Substitutions in a nanobody designed against a chagasin-domain protein

The starting design was a 124-residue nanobody directed at a chagasin domain-containing protein of proteinase inhibitor family I42.

Target sequence: MSFYNDPEIPIKVILGQTFTISLESIPSTGYTWEANYDSTVIELLKPQRFVPNTSAVGGSGLELFDFQTKQHGKTQIKMKMQREWEETPKEVKIFEVHIE

Starting nanobody sequence: QVQLVESGGGLVQPGGSLRLSCAASGFTSSIKSMAWFRQAPGKEREGVSWLLIGYDLTTYVDSVKDRFTISRHNANNTVYLQMNMLKPEDTAIYYCAASSLLIMHDNTEHYAYWGQGTQVTVSS

Predicted starting complex, target first:
């Protein structure tokens, strides 16, 4: 089992393994994370999950993105935090994925 | 600097229970995640249970699911591992680990802080 939240840490997995990207958000602000990836290389297993921060007022928490590997090699997952109606993301994080 | 001290290990019969404690001290506000690992004789250290601080998110390796419970007491910076229905294969040195990152990872490389370990022996 592997959770990743820092794009400075390469995601190193073996073909067939799953992994999770974990990102902070406050959905009540309208901002959520969306994943952009090469679907021939990796697959998002289901819609993102949200885990609330138990100590926070105002609805902050973690968005979890569970991925399955499909081909060996190197690819990127681009995570964009944006509002549905806006063109420009508030934040972008790019994760390097190494599938062996 | 963060220091972790485990306690609560011992000898117990199969089917018994133990509660391990991991007391954190030092710059504990930097800790974002904690985990329990274990190492049986002749084996590599393996992940057992994980907890993210500030979230209702815990997980377990399949072999201990529904028998072990990880929890945290905020007032004293202590993480617990309640171990029920113990089996001989649970015999190991149990280590507390911590990271400044919000991670749940079975590779030991991702955890910067480690306790000294506490022995758990399950034998009839």
């Amino acid at each position: 089992m592997s959770f990743y939240n820092d794009p400075e840490i390469p995601i190193k997995v073996i073909l067939g393994q799953t992994f999770t990207i974990s990102l902070e958000s406050i959905p009540s602000t309208g901002y959520t994370w969306e994943a952009n990836y090469d679907s021939t290389v990796i697959e998002l297993l289901k819609p993102q999950r949200f885990v609330p921060n138990t100590s926070a007022v105002g609805g902050s928490g973690l968005e979890l993105f569970d991925f399955q590997t499909k081909q060996h090699g190197k690819t990127q997952i681009k995570m964009k935090m944006q509002r549905e109606w806006e063109e420009t993301p508030k934040e972008v994080k790019i994760f390097e994925v190494h599938i062996e | 600097q963060v220091q972790l001290v485990e306690s609560g290990g011992g000898l117990v019969q199969p089917g018994g229970s133990l509660r391990l404690s991991c007391a954190a001290s030092g710059f504990t506000s930097s800790i974002k995640s904690m985990a329990w690992f274990r190492q049986a004789p002749g084996k590599e250290r393996e992940g057992v249970s994980w907890l993210l601080i500030g979230y209702d998110l815990t997980t377990y390796v399949d072999s201990v699911k529904d028998r072990f419970t990880i929890s945290r007491h905020n007032a004293n910076n202590t993480v617990y591992l309640q171990m029920n229905m113990l089996k001989p294969e649970d015999t190991a040195i149990y280590y507390c680990a911590a990271s400044s990152l919000l991670i749940m990872h079975d590779n030991t490389e991702h955890y910067a802080y480690w306790g000294q370990g506490t022995q758990v022996t399950v034998s009839s």

Residues are numbered sequentially along each chain, not by an antibody scheme. All structures and effects described here came from computational prediction, and none was confirmed by experiment.

The nanobody met the target through two loops, CDR2 and CDR3. In CDR2, Gly54 formed a backbone hydrogen bond with target Thr54, while Tyr55 hydrogen-bonded to target Glu24 and lay against Asn53, Gly61 and Leu62. Binder Leu57 rested on target Phe3 and Val51, and binder Thr59 on Met1. CDR3 engaged the target's N-terminal segment, where binder Leu102 made a backbone hydrogen bond to Asn5, Met104 touched Phe3, and His105 hydrogen-bonded to Tyr4. Each step was compared with the baseline, the best design up to that point.

Step 1. The substitution L57T replaced the CDR2 leucine that rested on target Phe3 and Val51. It was computed to be unfavorable, and the baseline stayed. The variant could not be placed reliably on the target. Threonine is shorter and more polar than leucine, so it probably covered these two hydrophobic strand residues less well.

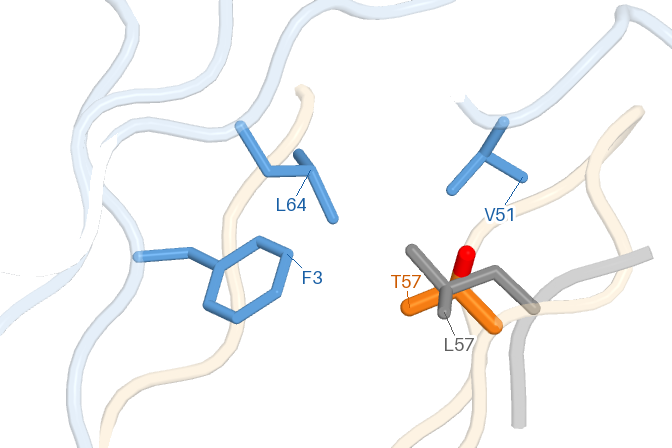
L57T beside target Phe3, Val51 and Leu64, with the old side chain gray, the new one orange and target residues blue. Each close-up shows one of several predicted models, with close polar atoms joined by dashes; the text counts only contacts that most of the models share.

Step 2. D56R reversed the charge of a CDR2 residue that only grazed target Thr54. The change was predicted to be roughly harmless but offered no gain, and it was not kept. Aspartate had little contact to lose, although the variant's position on the target was uncertain, which left this apparent tolerance in doubt.

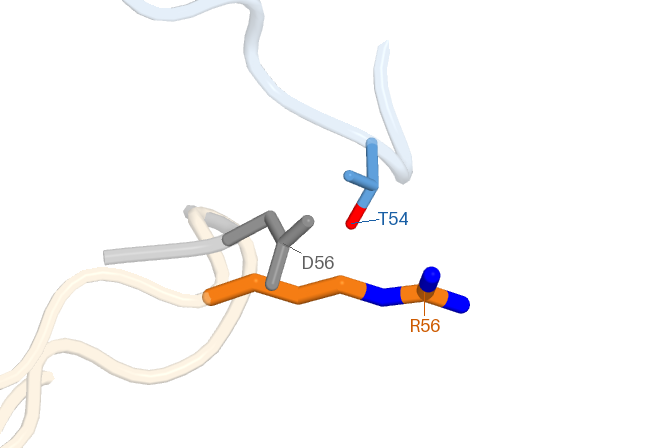
D56R near target Thr54.

Step 3. Y55F and L102E were made together. Binder Tyr55 had bonded to target Glu24 and touched Asn53, Gly61 and Leu62, while the backbone of binder Leu102 had bonded to Asn5. The pair was predicted to destabilize the complex and was dropped. No dependable binding arrangement emerged. One substitution removed a hydroxyl and the other added a negative charge, and this step could not separate their effects.

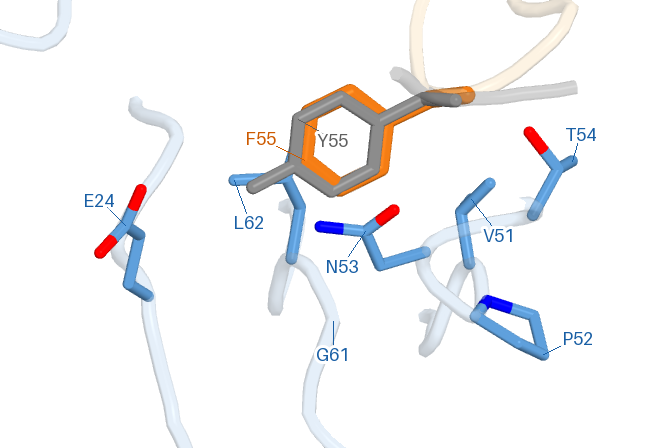
Y55F among target Glu24, Asn53, Gly61, Leu62 and their neighbors.

Step 4. L52F put an aromatic ring in place of a CDR2 leucine that just reached target Leu62. This was computed to be favorable, and the variant became the baseline. Phe52 lay against both Phe3 and Leu62 of the target, and binder Thr59 also came to touch Phe3, although the backbone bond from binder Leu102 to Asn5 disappeared. The larger side chain probably filled hydrophobic space that leucine had left open.

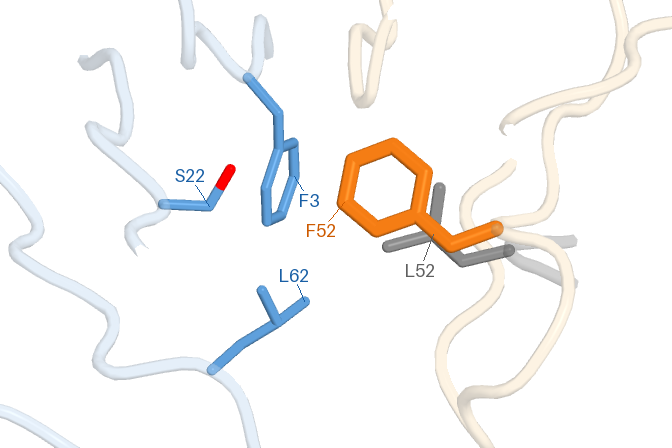
L52F with target Phe3, Ser22 and Leu62.

Step 5. G54N was combined with L102R. Binder Gly54 had been hydrogen-bonded through its backbone to target Thr54, and binder Leu102 now lay against Asn5 and Glu24. Together the substitutions were predicted to be very harmful, so neither was retained. The model found no well-defined placement. A side chain at position 54 might have crowded the backbone pairing, but the arginine could equally have been responsible.

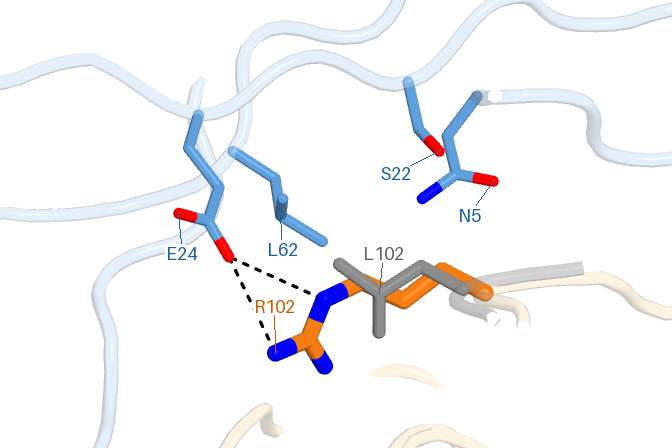
L102R with target Asn5, Ser22, Glu24 and Leu62.

Step 6. L102R was then made alone, replacing the same CDR3 leucine against target Asn5 and Glu24. A strongly unfavorable effect was computed, and the baseline stood. The docking was again uncertain, so arginine was enough to account for the previous result. Although Glu24 offered an opposite charge, the cost of stripping water from a bulky charged group may have outweighed any attraction.

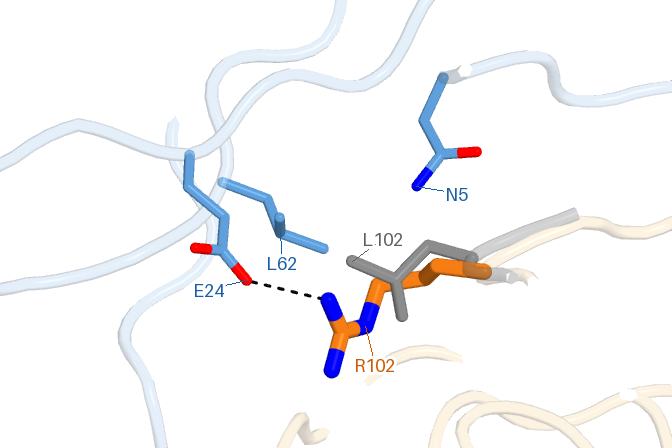
L102R beside target Asn5, Glu24 and Leu62.

Step 7. I53V in CDR2 and T108R in CDR3 changed two residues that had no persistent contact with the target. The pair was predicted to be helpful, and both joined Phe52 in the baseline. Neither new side chain made a lasting contact. Binder Tyr55 even lost its bond to target Glu24 and its contact with Pro52, and binder His110 moved off target Ile9. The contacts did not explain the gain, and neither substitution could be credited individually.

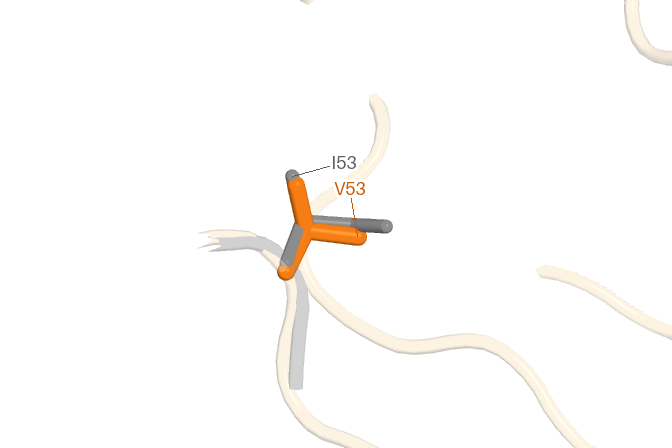
I53V, with no target residue close enough to be drawn.

Step 8. L102E, this time by itself, placed an acid where the binder's leucine touched target Asn5. It was predicted to destabilize the complex severely and was discarded. The variant had no reliable position on the target. Repulsion from nearby target Glu24 may have contributed, but since arginine had also fared poorly, the simpler inference was that this site suited an uncharged side chain.

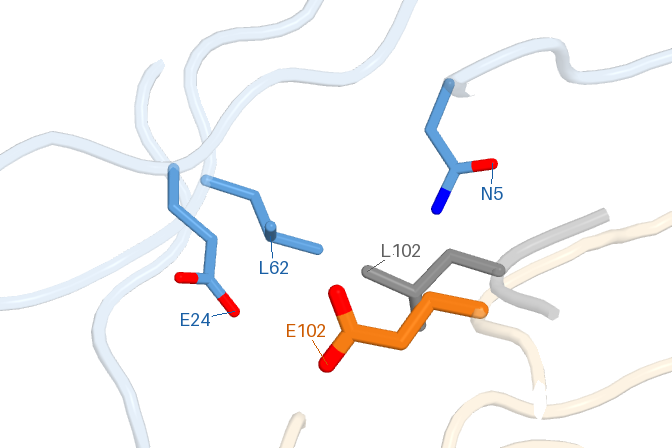
L102E beside target Asn5, Glu24 and Leu62.

Step 9. S29F enlarged a CDR1 residue that had no regular contact with the target. The computed effect was neutral, and serine was retained. Phe29 likewise stayed clear of the interface, which probably explained the indifference. Elsewhere, binder Tyr55 and His110 regained target Pro52 and Ile9 respectively, while binder His105 lost its hydrogen bond to Tyr4.

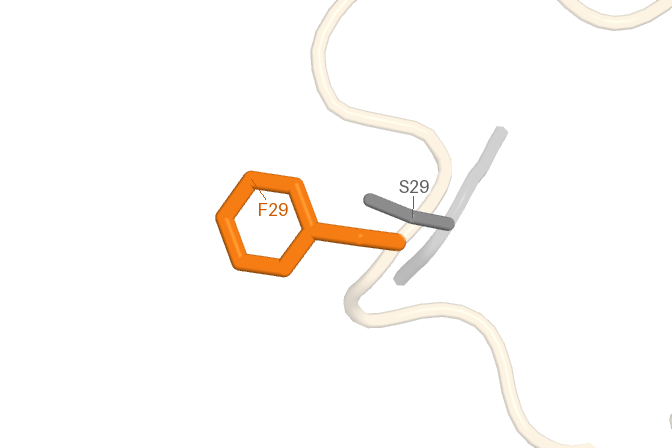
S29F, with no target residue near enough to appear.

Step 10. Y55K exchanged the CDR2 ring lying on target Asn53, Gly61 and Leu62 for a flexible, positively charged chain. The exchange was computed to be highly unfavorable, leaving the baseline unchanged. No trustworthy model of the complex resulted. Glycine has no side chain, so target Gly61 probably offered a flat stretch of backbone that a ring could cover and lysine could not.

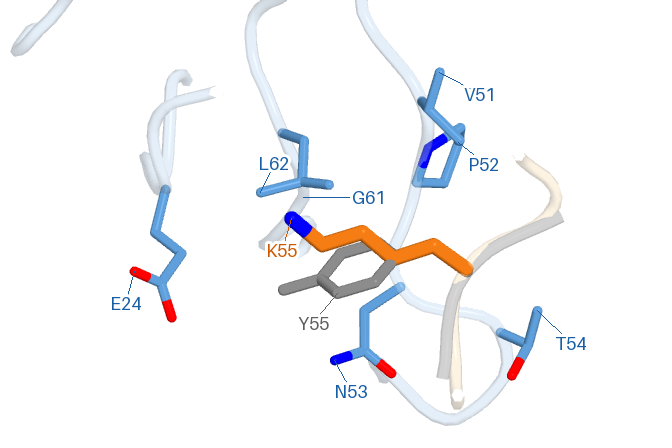
Y55K laid onto the earlier design's pose, with target Glu24, Asn53, Gly61 and Leu62 among the residues drawn.

Step 11. Y55P put proline in place of the same tyrosine over target Asn53, Gly61 and Leu62. This was predicted to be very harmful and was not adopted. The binding arrangement became uncertain. Proline lacks the reach of an aromatic ring, and its constrained backbone may also have disturbed the pairing of adjacent binder Gly54 with target Thr54.

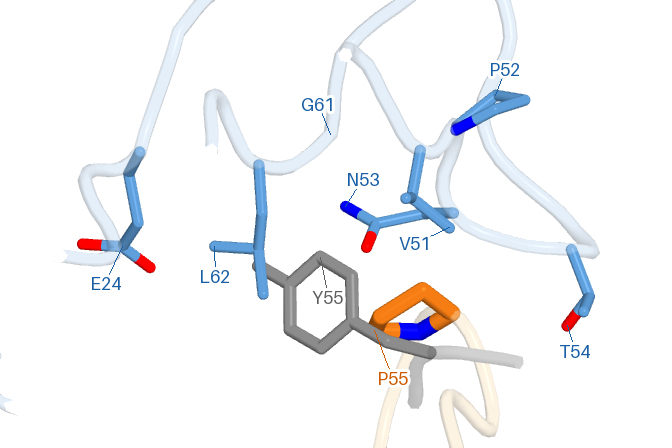
Y55P near target Asn53, Thr54, Gly61 and Leu62.

Step 12. G54L and L102K altered the binder glycine that paired with target Thr54 and the binder leucine that touched Asn5. The combination was predicted to destabilize the complex greatly, and the baseline was kept. The nanobody could not be positioned with confidence. Lysine fitted the pattern of poorly tolerated charges at position 102, so the effect of replacing Gly54 remained unknown.

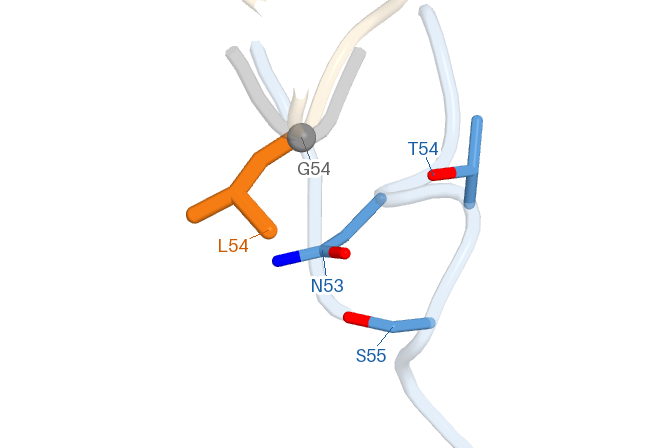
G54L with target Asn53, Thr54 and Ser55.

Step 13. F52A cut back to a methyl group the CDR2 ring that lay against target Phe3 and Leu62. A large unfavorable change was computed, and phenylalanine stayed. Ala52 made no sustained contact with the target. Binder Leu102 picked up target Leu62, while binder His105 lost its bond to Tyr4. The predicted order at position 52, phenylalanine above both leucine and alanine, suggested that hydrophobic bulk mattered here.

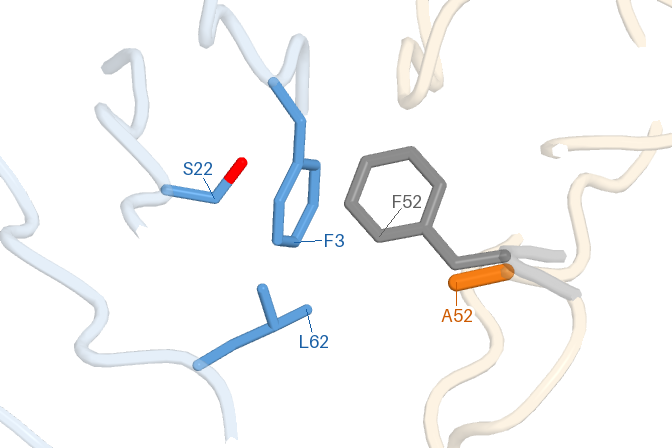
F52A with target Phe3, Ser22 and Leu62.

Step 14. H105T replaced the CDR3 histidine that both hydrogen-bonded to target Tyr4 and lay against it. The substitution was predicted to stabilize the complex greatly and entered the baseline. Thr105 still touched Tyr4, though without the hydrogen bond. Binder Leu101 gained contacts with target Asp6 and Ile9, and binder His110 returned to Ile9. The smaller residue may have let CDR3 settle closer to the target's N-terminal segment, with the added packing outweighing the lost bond.

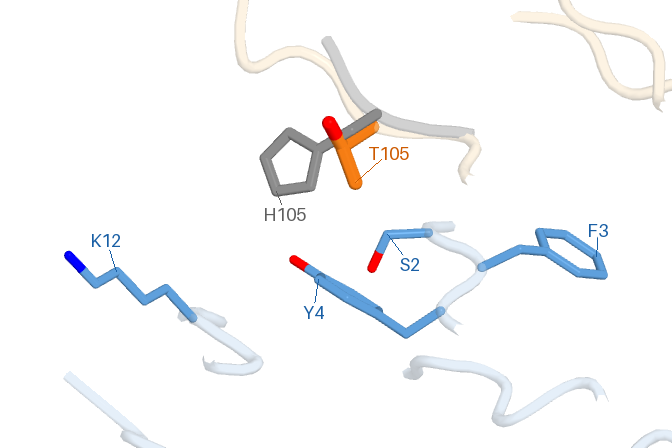
H105T with target Ser2, Phe3, Tyr4 and Lys12.

Step 15. Y55L and D56R changed adjacent CDR2 residues. Tyr55 had covered target Pro52, Asn53, Gly61 and Leu62, whereas Asp56 had only brushed Val51, Pro52 and Thr54. The pair was predicted to be strongly harmful and was set aside. Its placement on the target was unreliable. Loss of the flat ring was the likelier cause, since D56R alone had changed little, but that earlier result was uncertain and came from a different baseline.

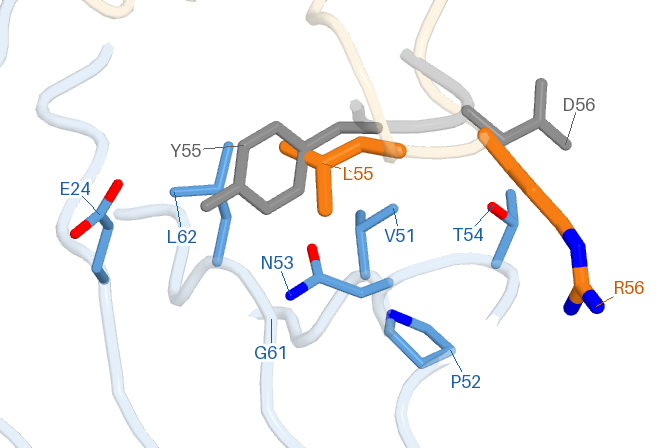
Y55L and D56R with target Val51, Pro52, Asn53, Thr54, Gly61 and Leu62.

Step 16. Y55F, now alone, removed only the hydroxyl from the binder ring covering target Pro52, Asn53, Gly61 and Leu62. It was predicted to be harmless, and with no clear advantage it did not displace tyrosine. Phe55 preserved all of these contacts. In this baseline, which already lacked the bond to target Glu24, the ring appeared to be the important feature. That also pointed to L102E as the likelier cause of the loss in step 3.

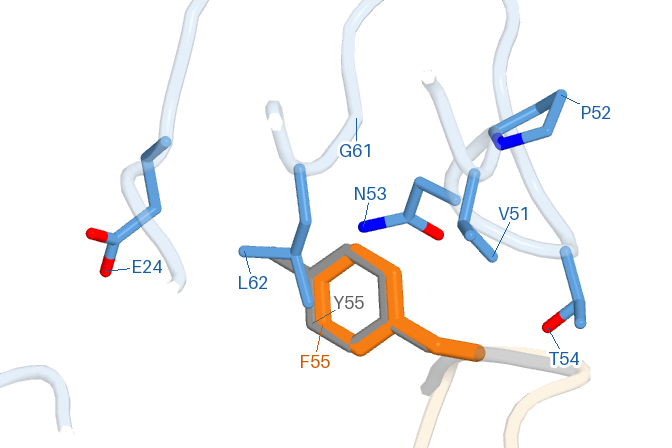
Y55F with target Glu24, Pro52, Asn53, Gly61 and Leu62.

Step 17. L57Q and L102M replaced two binder leucines, the first resting on target Phe3, Val51 and Leu64 and the second on Asn5. The result was computed to be very unfavorable, and both leucines were kept. Gln57 touched only Phe3, while Met102 held Asn5 and added Leu62. Binder Leu101 lost target Asp6. The reduced hydrophobic coverage at position 57 agreed with the L57T result, although a cost from methionine could not be excluded.

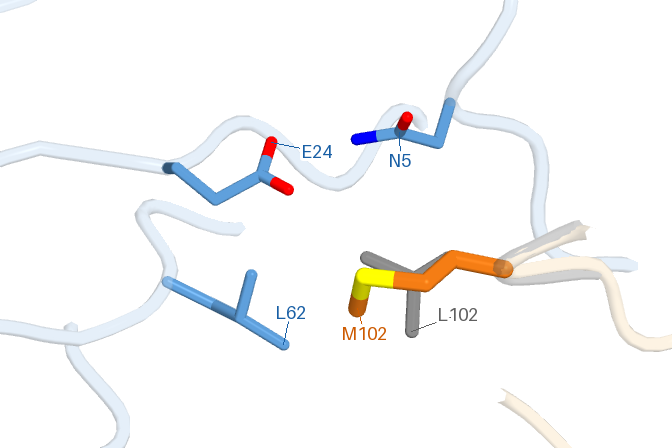
L102M beside target Asn5, Glu24 and Leu62.

The best design overall was the baseline established in step 14, carrying L52F, I53V, H105T and T108R. Its interface was modelled with confidence, and it was predicted to be far more favorable than the starting design.

Final nanobody sequence: QVQLVESGGGLVQPGGSLRLSCAASGFTSSIKSMAWFRQAPGKEREGVSWLFVGYDLTTYVDSVKDRFTISRHNANNTVYLQMNMLKPEDTAIYYCAASSLLIMTDNREHYAYWGQGTQVTVSS

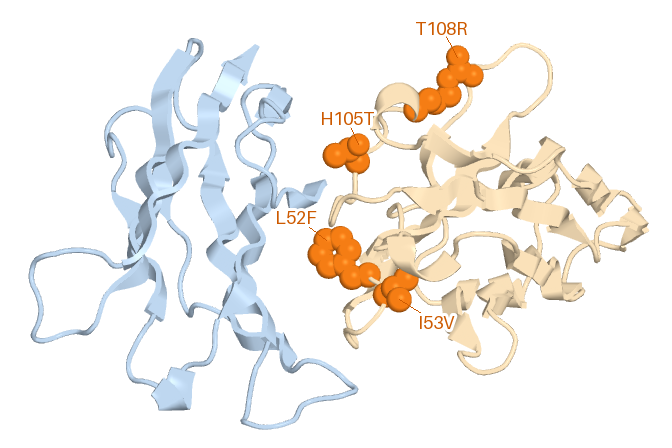
The whole final complex, with the target pale blue, the binder pale orange and the side chains that differ from the start as orange spheres.

On the CDR2 side, the predictions favored hydrophobic coverage of the target's strands. Binder position 52 did best with a large phenylalanine, which in the final model lay on target Leu62. Position 55 called for an aromatic ring, tyrosine or phenylalanine, over target Pro52, Asn53, Gly61 and Leu62. Position 57 favored leucine against target Phe3, Val51 and Leu64. Binder Gly54 supplied backbone bonds to target Thr54 and was prudent to keep, though it was never changed alone.

On the CDR3 side, the predictions favored a close fit along the target's N-terminal segment, with an uncharged leucine at 102 against Asn5 and a compact threonine at 105 against Tyr4. Binder Met104 paired its backbone with target Phe3, Ile103 touched Tyr4, and Leu101 and His110 covered Ile9, but these positions were not varied. The changes to avoid, by these predictions, were a charge of either sign at 102, loss of the ring at 55, a small residue at 52 and a polar one at 57. Overall, the models favored well-fitted packing around target Phe3, Tyr4 and Leu62 over preserving every side-chain hydrogen bond.